Engineer: The target is a MarR family transcriptional regulator from Bacillota: MMGELALFDIENSLGFLLAKSHKKAFNEFKTRLEPYNLTPPQFAAMAFLWKKDGINQIQLGELMDADRTTIGGIVDRLERMGLIERAINPADRRASILFVTDKGRSMQEKLEFIAAEFNNWLGRKFSEEELVDLKAKLKKIRYI

The starting minibinder is: PPMSPAERAEAEAAAAALAEELLREFRRMVRELRRRGEMDPAGRSKVLRPLYKELMRRAKELGLPDDLTGAIENFIEYLVDRAFQ

Computed backbone of the complex, before any changes:
């Protein structure tokens, strides 16, 4: 039982593998979104709002697991691009309700296709069974 | 200054009347979307967005207190969520 201490192997550690896998996925998706002047977080916000708009900025931030400053920057950018609008609450701008504009809605089909193609590319080396298992394990980490 | 009981009753009547107007508009819009087969997230937005904008416009015009405006907002959200479930 008195063996050698296991050496920490940074390149094979779970944390490092997750960080580098994320970087690979993020950069690939970012590249695919560049023609539309969107970043992956901005796409994610639109994806939640395409599914159900009429929510406020706090609710969107909760869906995205984003802090107040981060979600504020995303919403401001999407509004400047004309993809969403605020129905203003004069007492509290962050209580304002977010709606997808006609422009933002018109981009939905193409951007969702790009996202689907990206996800197909990302998982291309796995069987369907392996992908189901991988997603389940990633969810276990996310919800610790 | 605080709203008198008479002013409050008047505001409640105005809020109830506005809620009835918005309900009629809601029913009209949903009926049309059902006819078109557009009971999806985009259709939900086409109903909710104009109702919310009209509520805010009329609440300001009528000087409705925030709690009554919020009650109508909750009512609209309930109607829309139920219709598009």
């Amino acid at each position: 039982m008195m063996g050698e201490l296991a050496l920490f192997d940074i390149e094979n550690s779970l944390g490092f593998l997750l960080a580098k896998s994320h970087k690979k996925a993020f950069n690939e998706f970012k590249t695919r979104l560049e023609p539309y002047n969107l970043t992956p977080p901005q796409f994610a916000a639109m994806a939640f709002l395409w599914k159900k708009d009429g929510i406020n900025q706090i609710q969107l931030g909760e869906l995205m697991d984003a802090d107040r400053t981060t979600i504020g920057g995303i919403v401001d950018r999407l509004e400047r691009m004309g993809l969403i609008e605020r129905a203003i609450n004069p007492a509290d701008r962050r209580a304002s309700i977010l709606f997808v504009t006609d422009k933002g809605r018109s981009m939905q089909e193409k951007l969702e296709f790009i996202a689907a193609e990206f996800n197909n590319w990302l998982g291309r080396k796995f069987s369907e069974e392996e992908l189901v298992d991988l997603k389940a394990k990633l969810k276990k980490i996310r919800y610790i | 200054p605080p709203m008198s009981p008479a002013e409050r009753a008047e505001a409640e009547a105005a809020a109830a009347a506005l809620a009835e107007e918005l309900l009629r508009e809601f029913r009209r819009m949903v009926r049309e979307l059902r006819r078109r087969g557009e009971m999806d997230p985009a259709g939900r937005s086409k109903v909710l967005r104009p109702l919310y904008k009209e509520l805010m416009r009329r609440a300001k015009e009528l000087g409705l207190p925030d709690d009554l405006t919020g009650a109508i907002e909750n009512f609209i959200e309930y109607l829309v969520d139920r219709a598009f479930q």

How does it sit?

Analyst: Mostly on its second helix. Binder Leu48, Arg49 and Tyr52 cover target Phe99, with Tyr52 also reaching target Ala87 and Ile97. Binder Arg49 and Lys53 form salt bridges with target Glu85, while Arg44 and Ser45 hydrogen-bond to target Asp53. From the third helix, Asp81 pairs with target Lys52. All structures and binding effects here are computed estimates, untested by experiment.

Engineer: What if the binder has tryptophan in place of Ala42, glutamate in place of Arg44 and tyrosine in place of Lys53?

Analyst: The calculation strongly disfavors it, and finds no reliable pose. Crowding at target Arg105, or losing the bonds to target Asp53 and Glu85, could each be responsible.

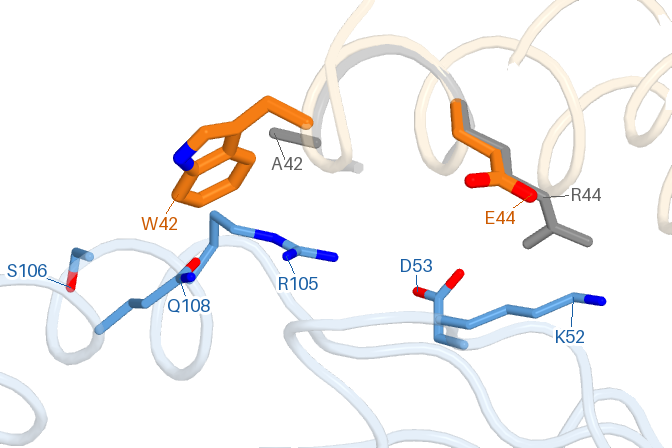
Trp42 and Glu44 overlaid on the earlier pose near target Lys52, Asp53 and Arg105, with old side chains gray, new ones orange and target residues blue. Dashes in these pictures mark polar contacts in a single prediction; only those that persist from model to model count as bonds in the text.

Engineer: And serine in place of Arg44, lysine in place of Arg49 and aspartate in place of Glu73?

Analyst: This variant comes out far behind in the prediction, with no dependable placement. Serine may be too short to reach target Asp53 as arginine does, but the swaps cannot be separated.

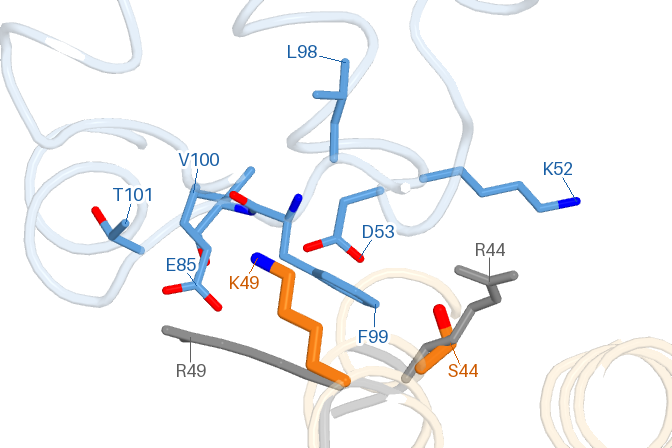
Ser44 and Lys49 overlaid on the earlier pose near target Asp53, Glu85 and Phe99.

Engineer: Isoleucine in place of Ala42, with aspartate in place of Arg49?

Analyst: Much less likely to bind, by the model, and the pose is uncertain. Aspartate would probably repel target Glu85, which arginine attracts, though isoleucine may also contribute.

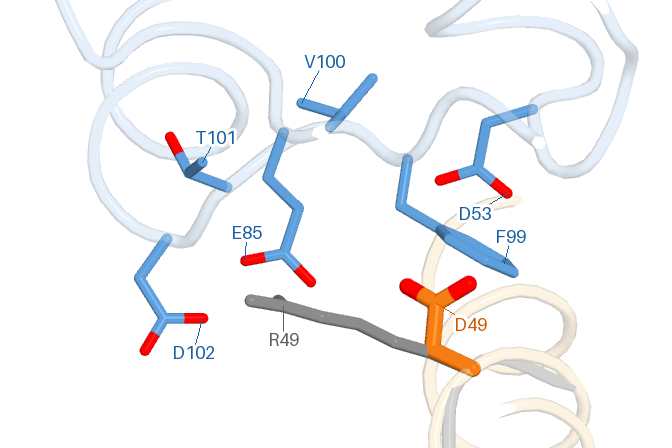
Asp49 overlaid on the earlier pose near target Glu85, Phe99 and Asp102.

Engineer: What about asparagine in place of Tyr52 alone?

Analyst: It is predicted to impair binding severely, leaving no trustworthy pose. The tyrosine ring covers target Ala87, Ile97 and Phe99, a nonpolar patch that a small polar side chain presumably cannot fill.

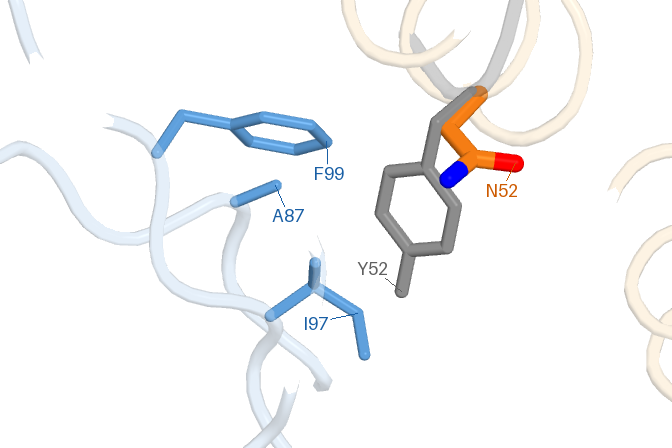
Asn52 overlaid on the earlier pose near target Ala87, Ile97 and Phe99.

Engineer: Phenylalanine in place of Leu48, with asparagine in place of Asp81?

Analyst: The pair is predicted to bind more tightly, and becomes the best design so far. The ring keeps target Phe99 and adds Gly54, while asparagine gives up the salt bridge to target Lys52. Extra packing may outweigh that loss, but neither swap is isolated.

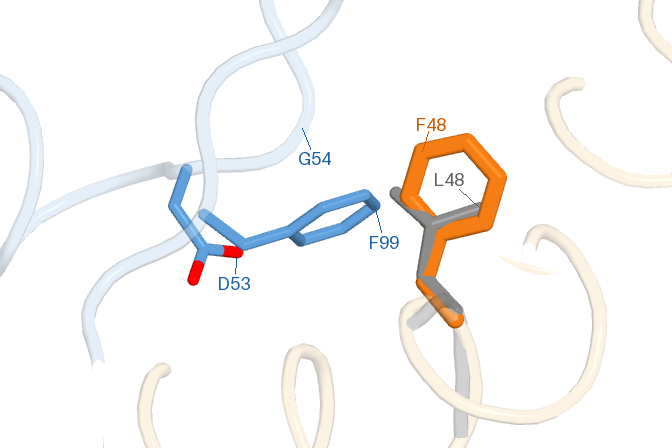
Phenylalanine in place of Leu48, with target Asp53, Gly54 and Phe99.

Engineer: Building on that, tyrosine in place of Glu73?

Analyst: It is predicted to improve binding greatly, and is kept. Glutamate only grazes target Asn89 and Ile97, whereas tyrosine lies against Pro90 and Ile97, nonpolar surfaces likely to suit a ring. Binder Asp66 also gains a salt bridge to target Arg93, and binder Thr69 meets target Pro90.

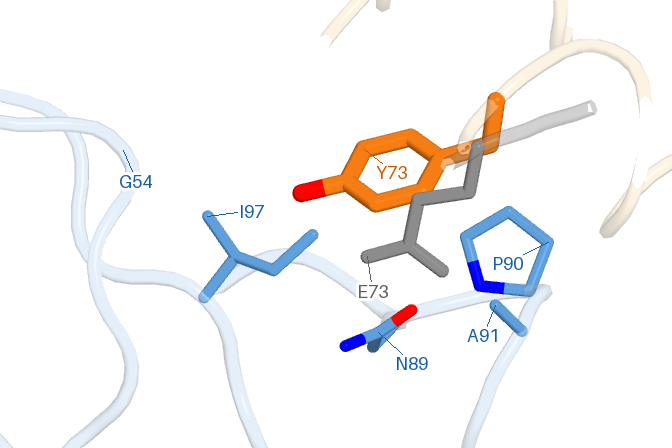
Tyrosine in place of Glu73, with target Asn89, Pro90 and Ile97.

Engineer: Leucine in place of Ala42, methionine in place of Arg44 and valine in place of Arg49?

Analyst: That is predicted to bind far more weakly, and the binder shifts. The arginines' salt bridges to target Asp53, Glu85 and Asp102 disappear, and leucine only brushes target Arg105. Nonpolar side chains seem poor partners for this acidic surface.

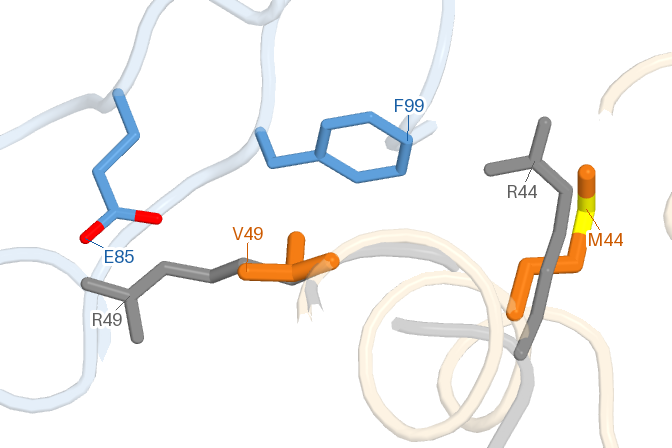
Met44 and Val49 near target Glu85 and Phe99, with the old binder overlaid on the new pose.

Engineer: Arginine in place of Tyr73?

Analyst: It comes out behind in the prediction. Arginine loses target Pro90 and hardly meets Ile97, suggesting that a flexible, charged chain covers this spot less well than a ring.

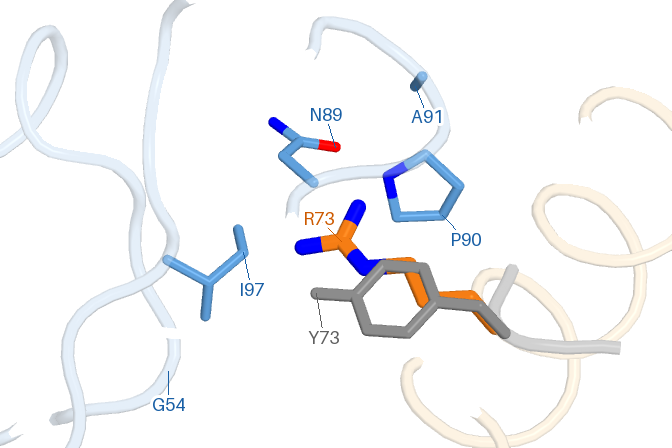
Arginine in place of Tyr73, with target Gly54, Pro90 and Ile97.

Engineer: Histidine in place of Ser45, with tyrosine in place of Asn81?

Analyst: The calculation disfavors this heavily. Histidine keeps the hydrogen bond to target Asp53 and adds contact with Phe99, while tyrosine loses only a faint touch on target Lys52. The contacts do not explain so large a drop.

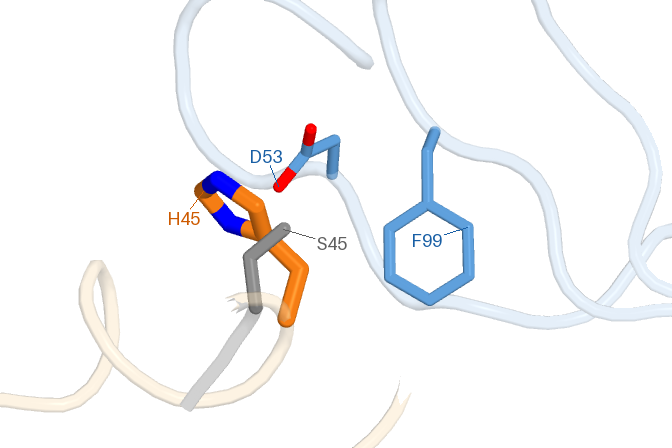
His45 near target Asp53 and Phe99, with the old binder overlaid on the new pose.

Engineer: Threonine in place of Asp40, lysine in place of Arg49 and aspartate in place of Asn81?

Analyst: This variant is favored by the calculation and becomes the best design so far. Aspartate restores the salt bridge to target Lys52. Lysine stays on target Phe99 but trades arginine's salt bridges for a hydrogen bond to the target's Val100 backbone. Binder Thr40, in a loop, makes no lasting contact. No swap earns sole credit.

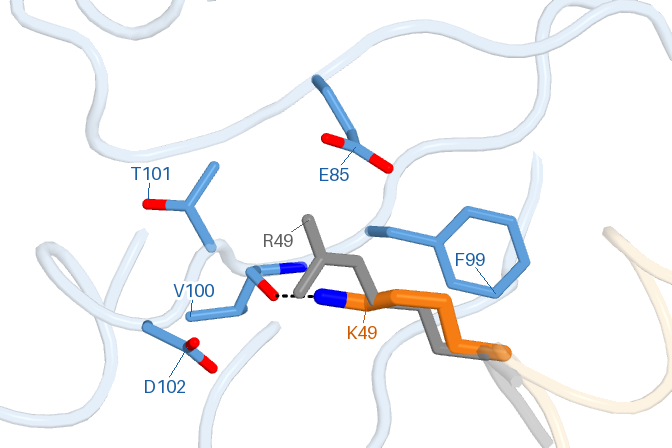
Lysine in place of Arg49, with target Glu85, Phe99, Val100 and Asp102.

Engineer: Histidine in place of Ser45, leucine in place of Thr69 and valine in place of Tyr73?

Analyst: By the model it is far less likely to bind, with no settled pose. The swaps alter contacts with target Asp53, Pro90 and Ile97 together. Both variants with binder His45 fare badly, hinting at limited room there.

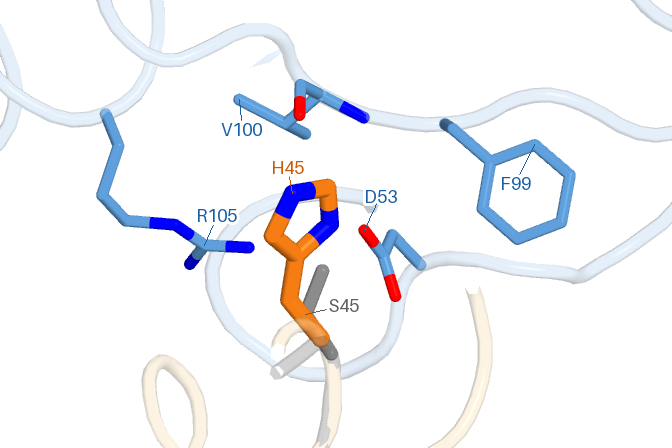
Histidine in place of Ser45, with target Asp53, Phe99 and Arg105.

Engineer: Serine in place of Glu77?

Analyst: Predicted binding is essentially unchanged, so it is not kept. Glutamate only skims target Gly54, and serine makes no lasting contact, so there is probably little to lose.

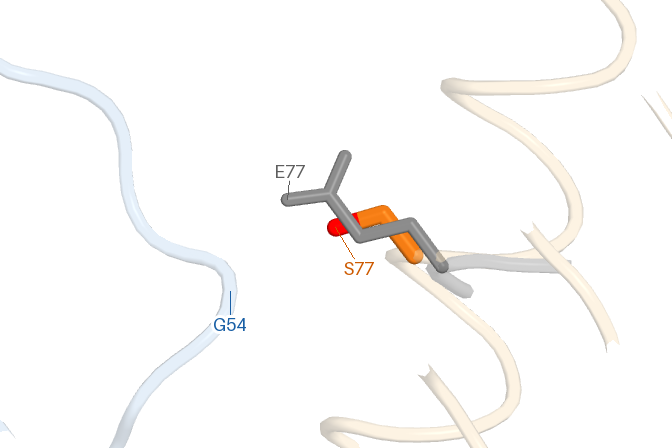
Serine in place of Glu77, with target Gly54.

Engineer: Tyrosine in place of Arg8, methionine in place of Phe26 and leucine in place of Phe48?

Analyst: It comes out about level in the prediction and is set aside. The first two lie in the binder's first helix, without steady target contact. Leucine holds target Phe99 but loses Gly54, and gains and losses elsewhere may cancel.

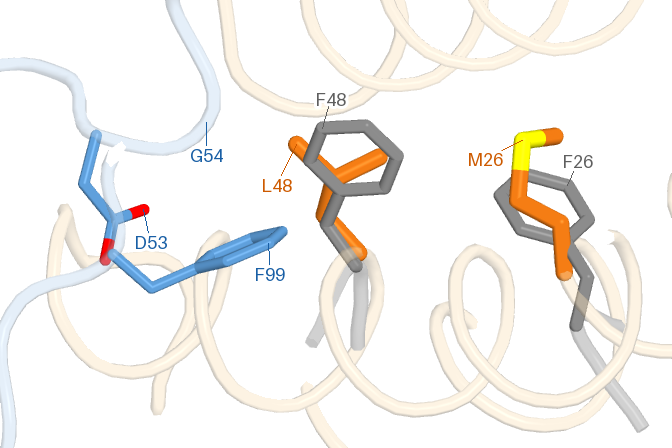
Met26 and Leu48, with target Asp53, Gly54 and Phe99.

Engineer: Threonine in place of Phe48?

Analyst: That is predicted to impair binding sharply. Threonine scarcely reaches target Phe99, which both leucine and phenylalanine cover, so this position appears to need nonpolar bulk.

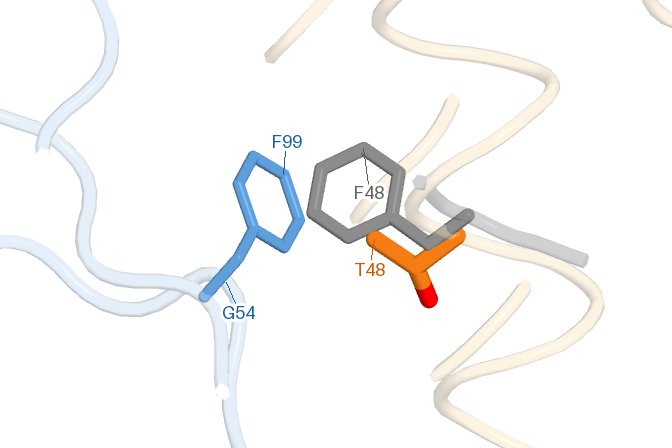
Threonine in place of Phe48, with target Gly54 and Phe99.

Engineer: Arginine back in place of Lys49?

Analyst: The calculation has no real preference, so lysine stays. Arginine exchanges the bond to target Val100 for salt bridges to Glu85 and Asp102. Either long, positive side chain seems to serve, so the earlier gain probably owes more to binder Asp81 or Thr40.

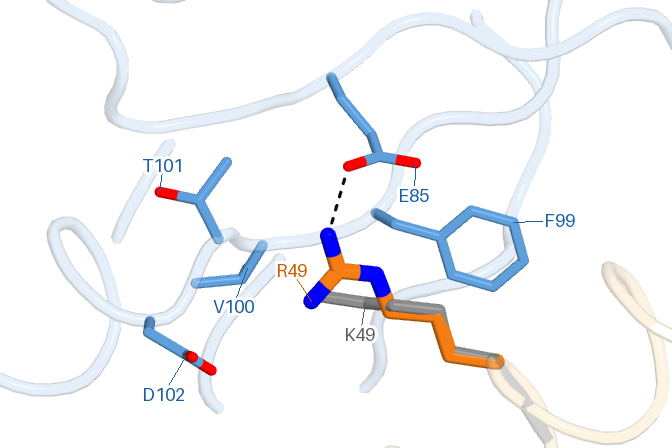
Arginine in place of Lys49, with target Glu85, Phe99, Val100 and Asp102.

Engineer: Methionine in place of Phe26, leucine in place of Phe48 and serine in place of Glu77 together?

Analyst: They are predicted to improve binding, and are carried forward. Leucine keeps target Phe99, binder Arg44 and Lys49 gain salt bridges to target Asp53 and Glu85, and binder Met56 meets target Ile88. Binder Lys53 loses its salt bridge, and Tyr73 leaves target Pro90. Much the same happens in the level variant with binder Tyr8, so contacts do not fully explain the gain.

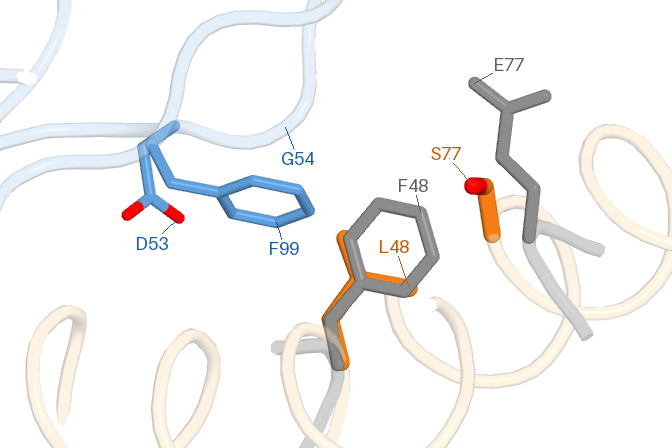
Leu48 and Ser77, with target Asp53, Gly54 and Phe99.

Engineer: Alanine in place of Pro41, with arginine in place of Tyr73?

Analyst: This is predicted to bind much more weakly. Alanine loosens the packing on target Lys51. Arginine touches target Ile97 but loses tyrosine's hydrogen bond to the Gly54 backbone, and binder Asp66 and Thr69 lose their partners. Arginine is already disfavored alone, so alanine's share is unclear.

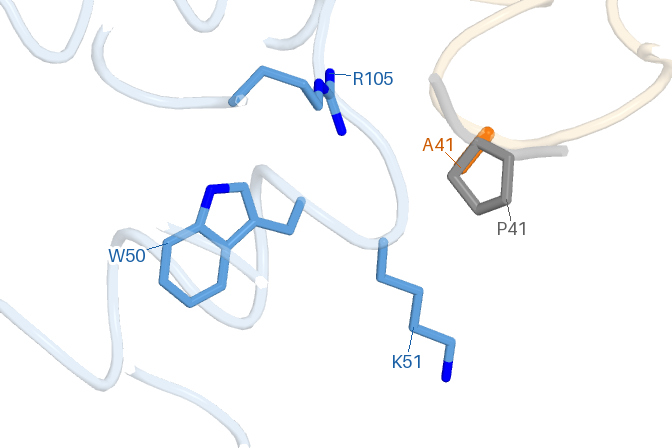
Alanine in place of Pro41, with target Trp50, Lys51 and Arg105.

Engineer: Which design is best overall?

Analyst: The one carrying Met26, Thr40, Lys49, Tyr73 and Ser77, with Leu48 and Asp81 restored. It has a confidently modelled interface and is predicted to bind far more tightly than the start: PPMSPAERAEAEAAAAALAEELLREMRRMVRELRRRGEMTPAGRSKVLKPLYKELMRRAKELGLPDDLTGAIYNFISYLVDRAFQ

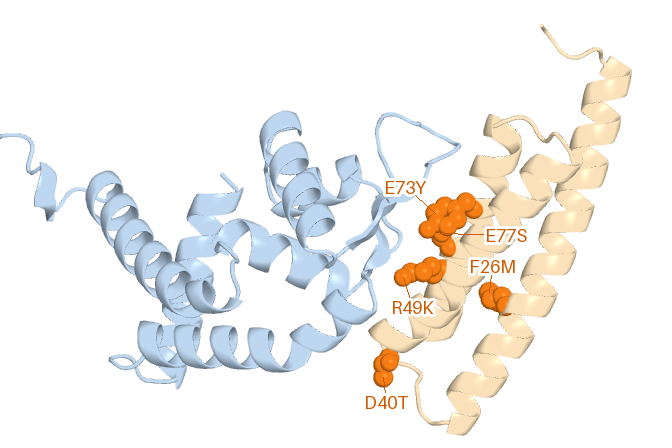
The final complex, with the target pale blue, the binder pale orange and side chains that differ from the start as orange spheres.

Engineer: So what does this target want from a binder?

Analyst: The predictions favor nonpolar bulk over target Ala87, Ile97 and Phe99: tyrosine at binder positions 52 and 73, and leucine or phenylalanine at 48. Around that core, they favor lysine or arginine at 49, facing target Glu85. The best design also has Arg44 and Ser45 on target Asp53, and Asp66 and Asp81 opposite target Arg93 and Lys52, though none is varied alone.

They argue against small polar residues at binder positions 48 and 52, and charged ones at 73. Less certainly, because the swaps come in groups, they disfavor enlarging binder Ala42 or Ser45, or removing the positive charge at 44 or 49.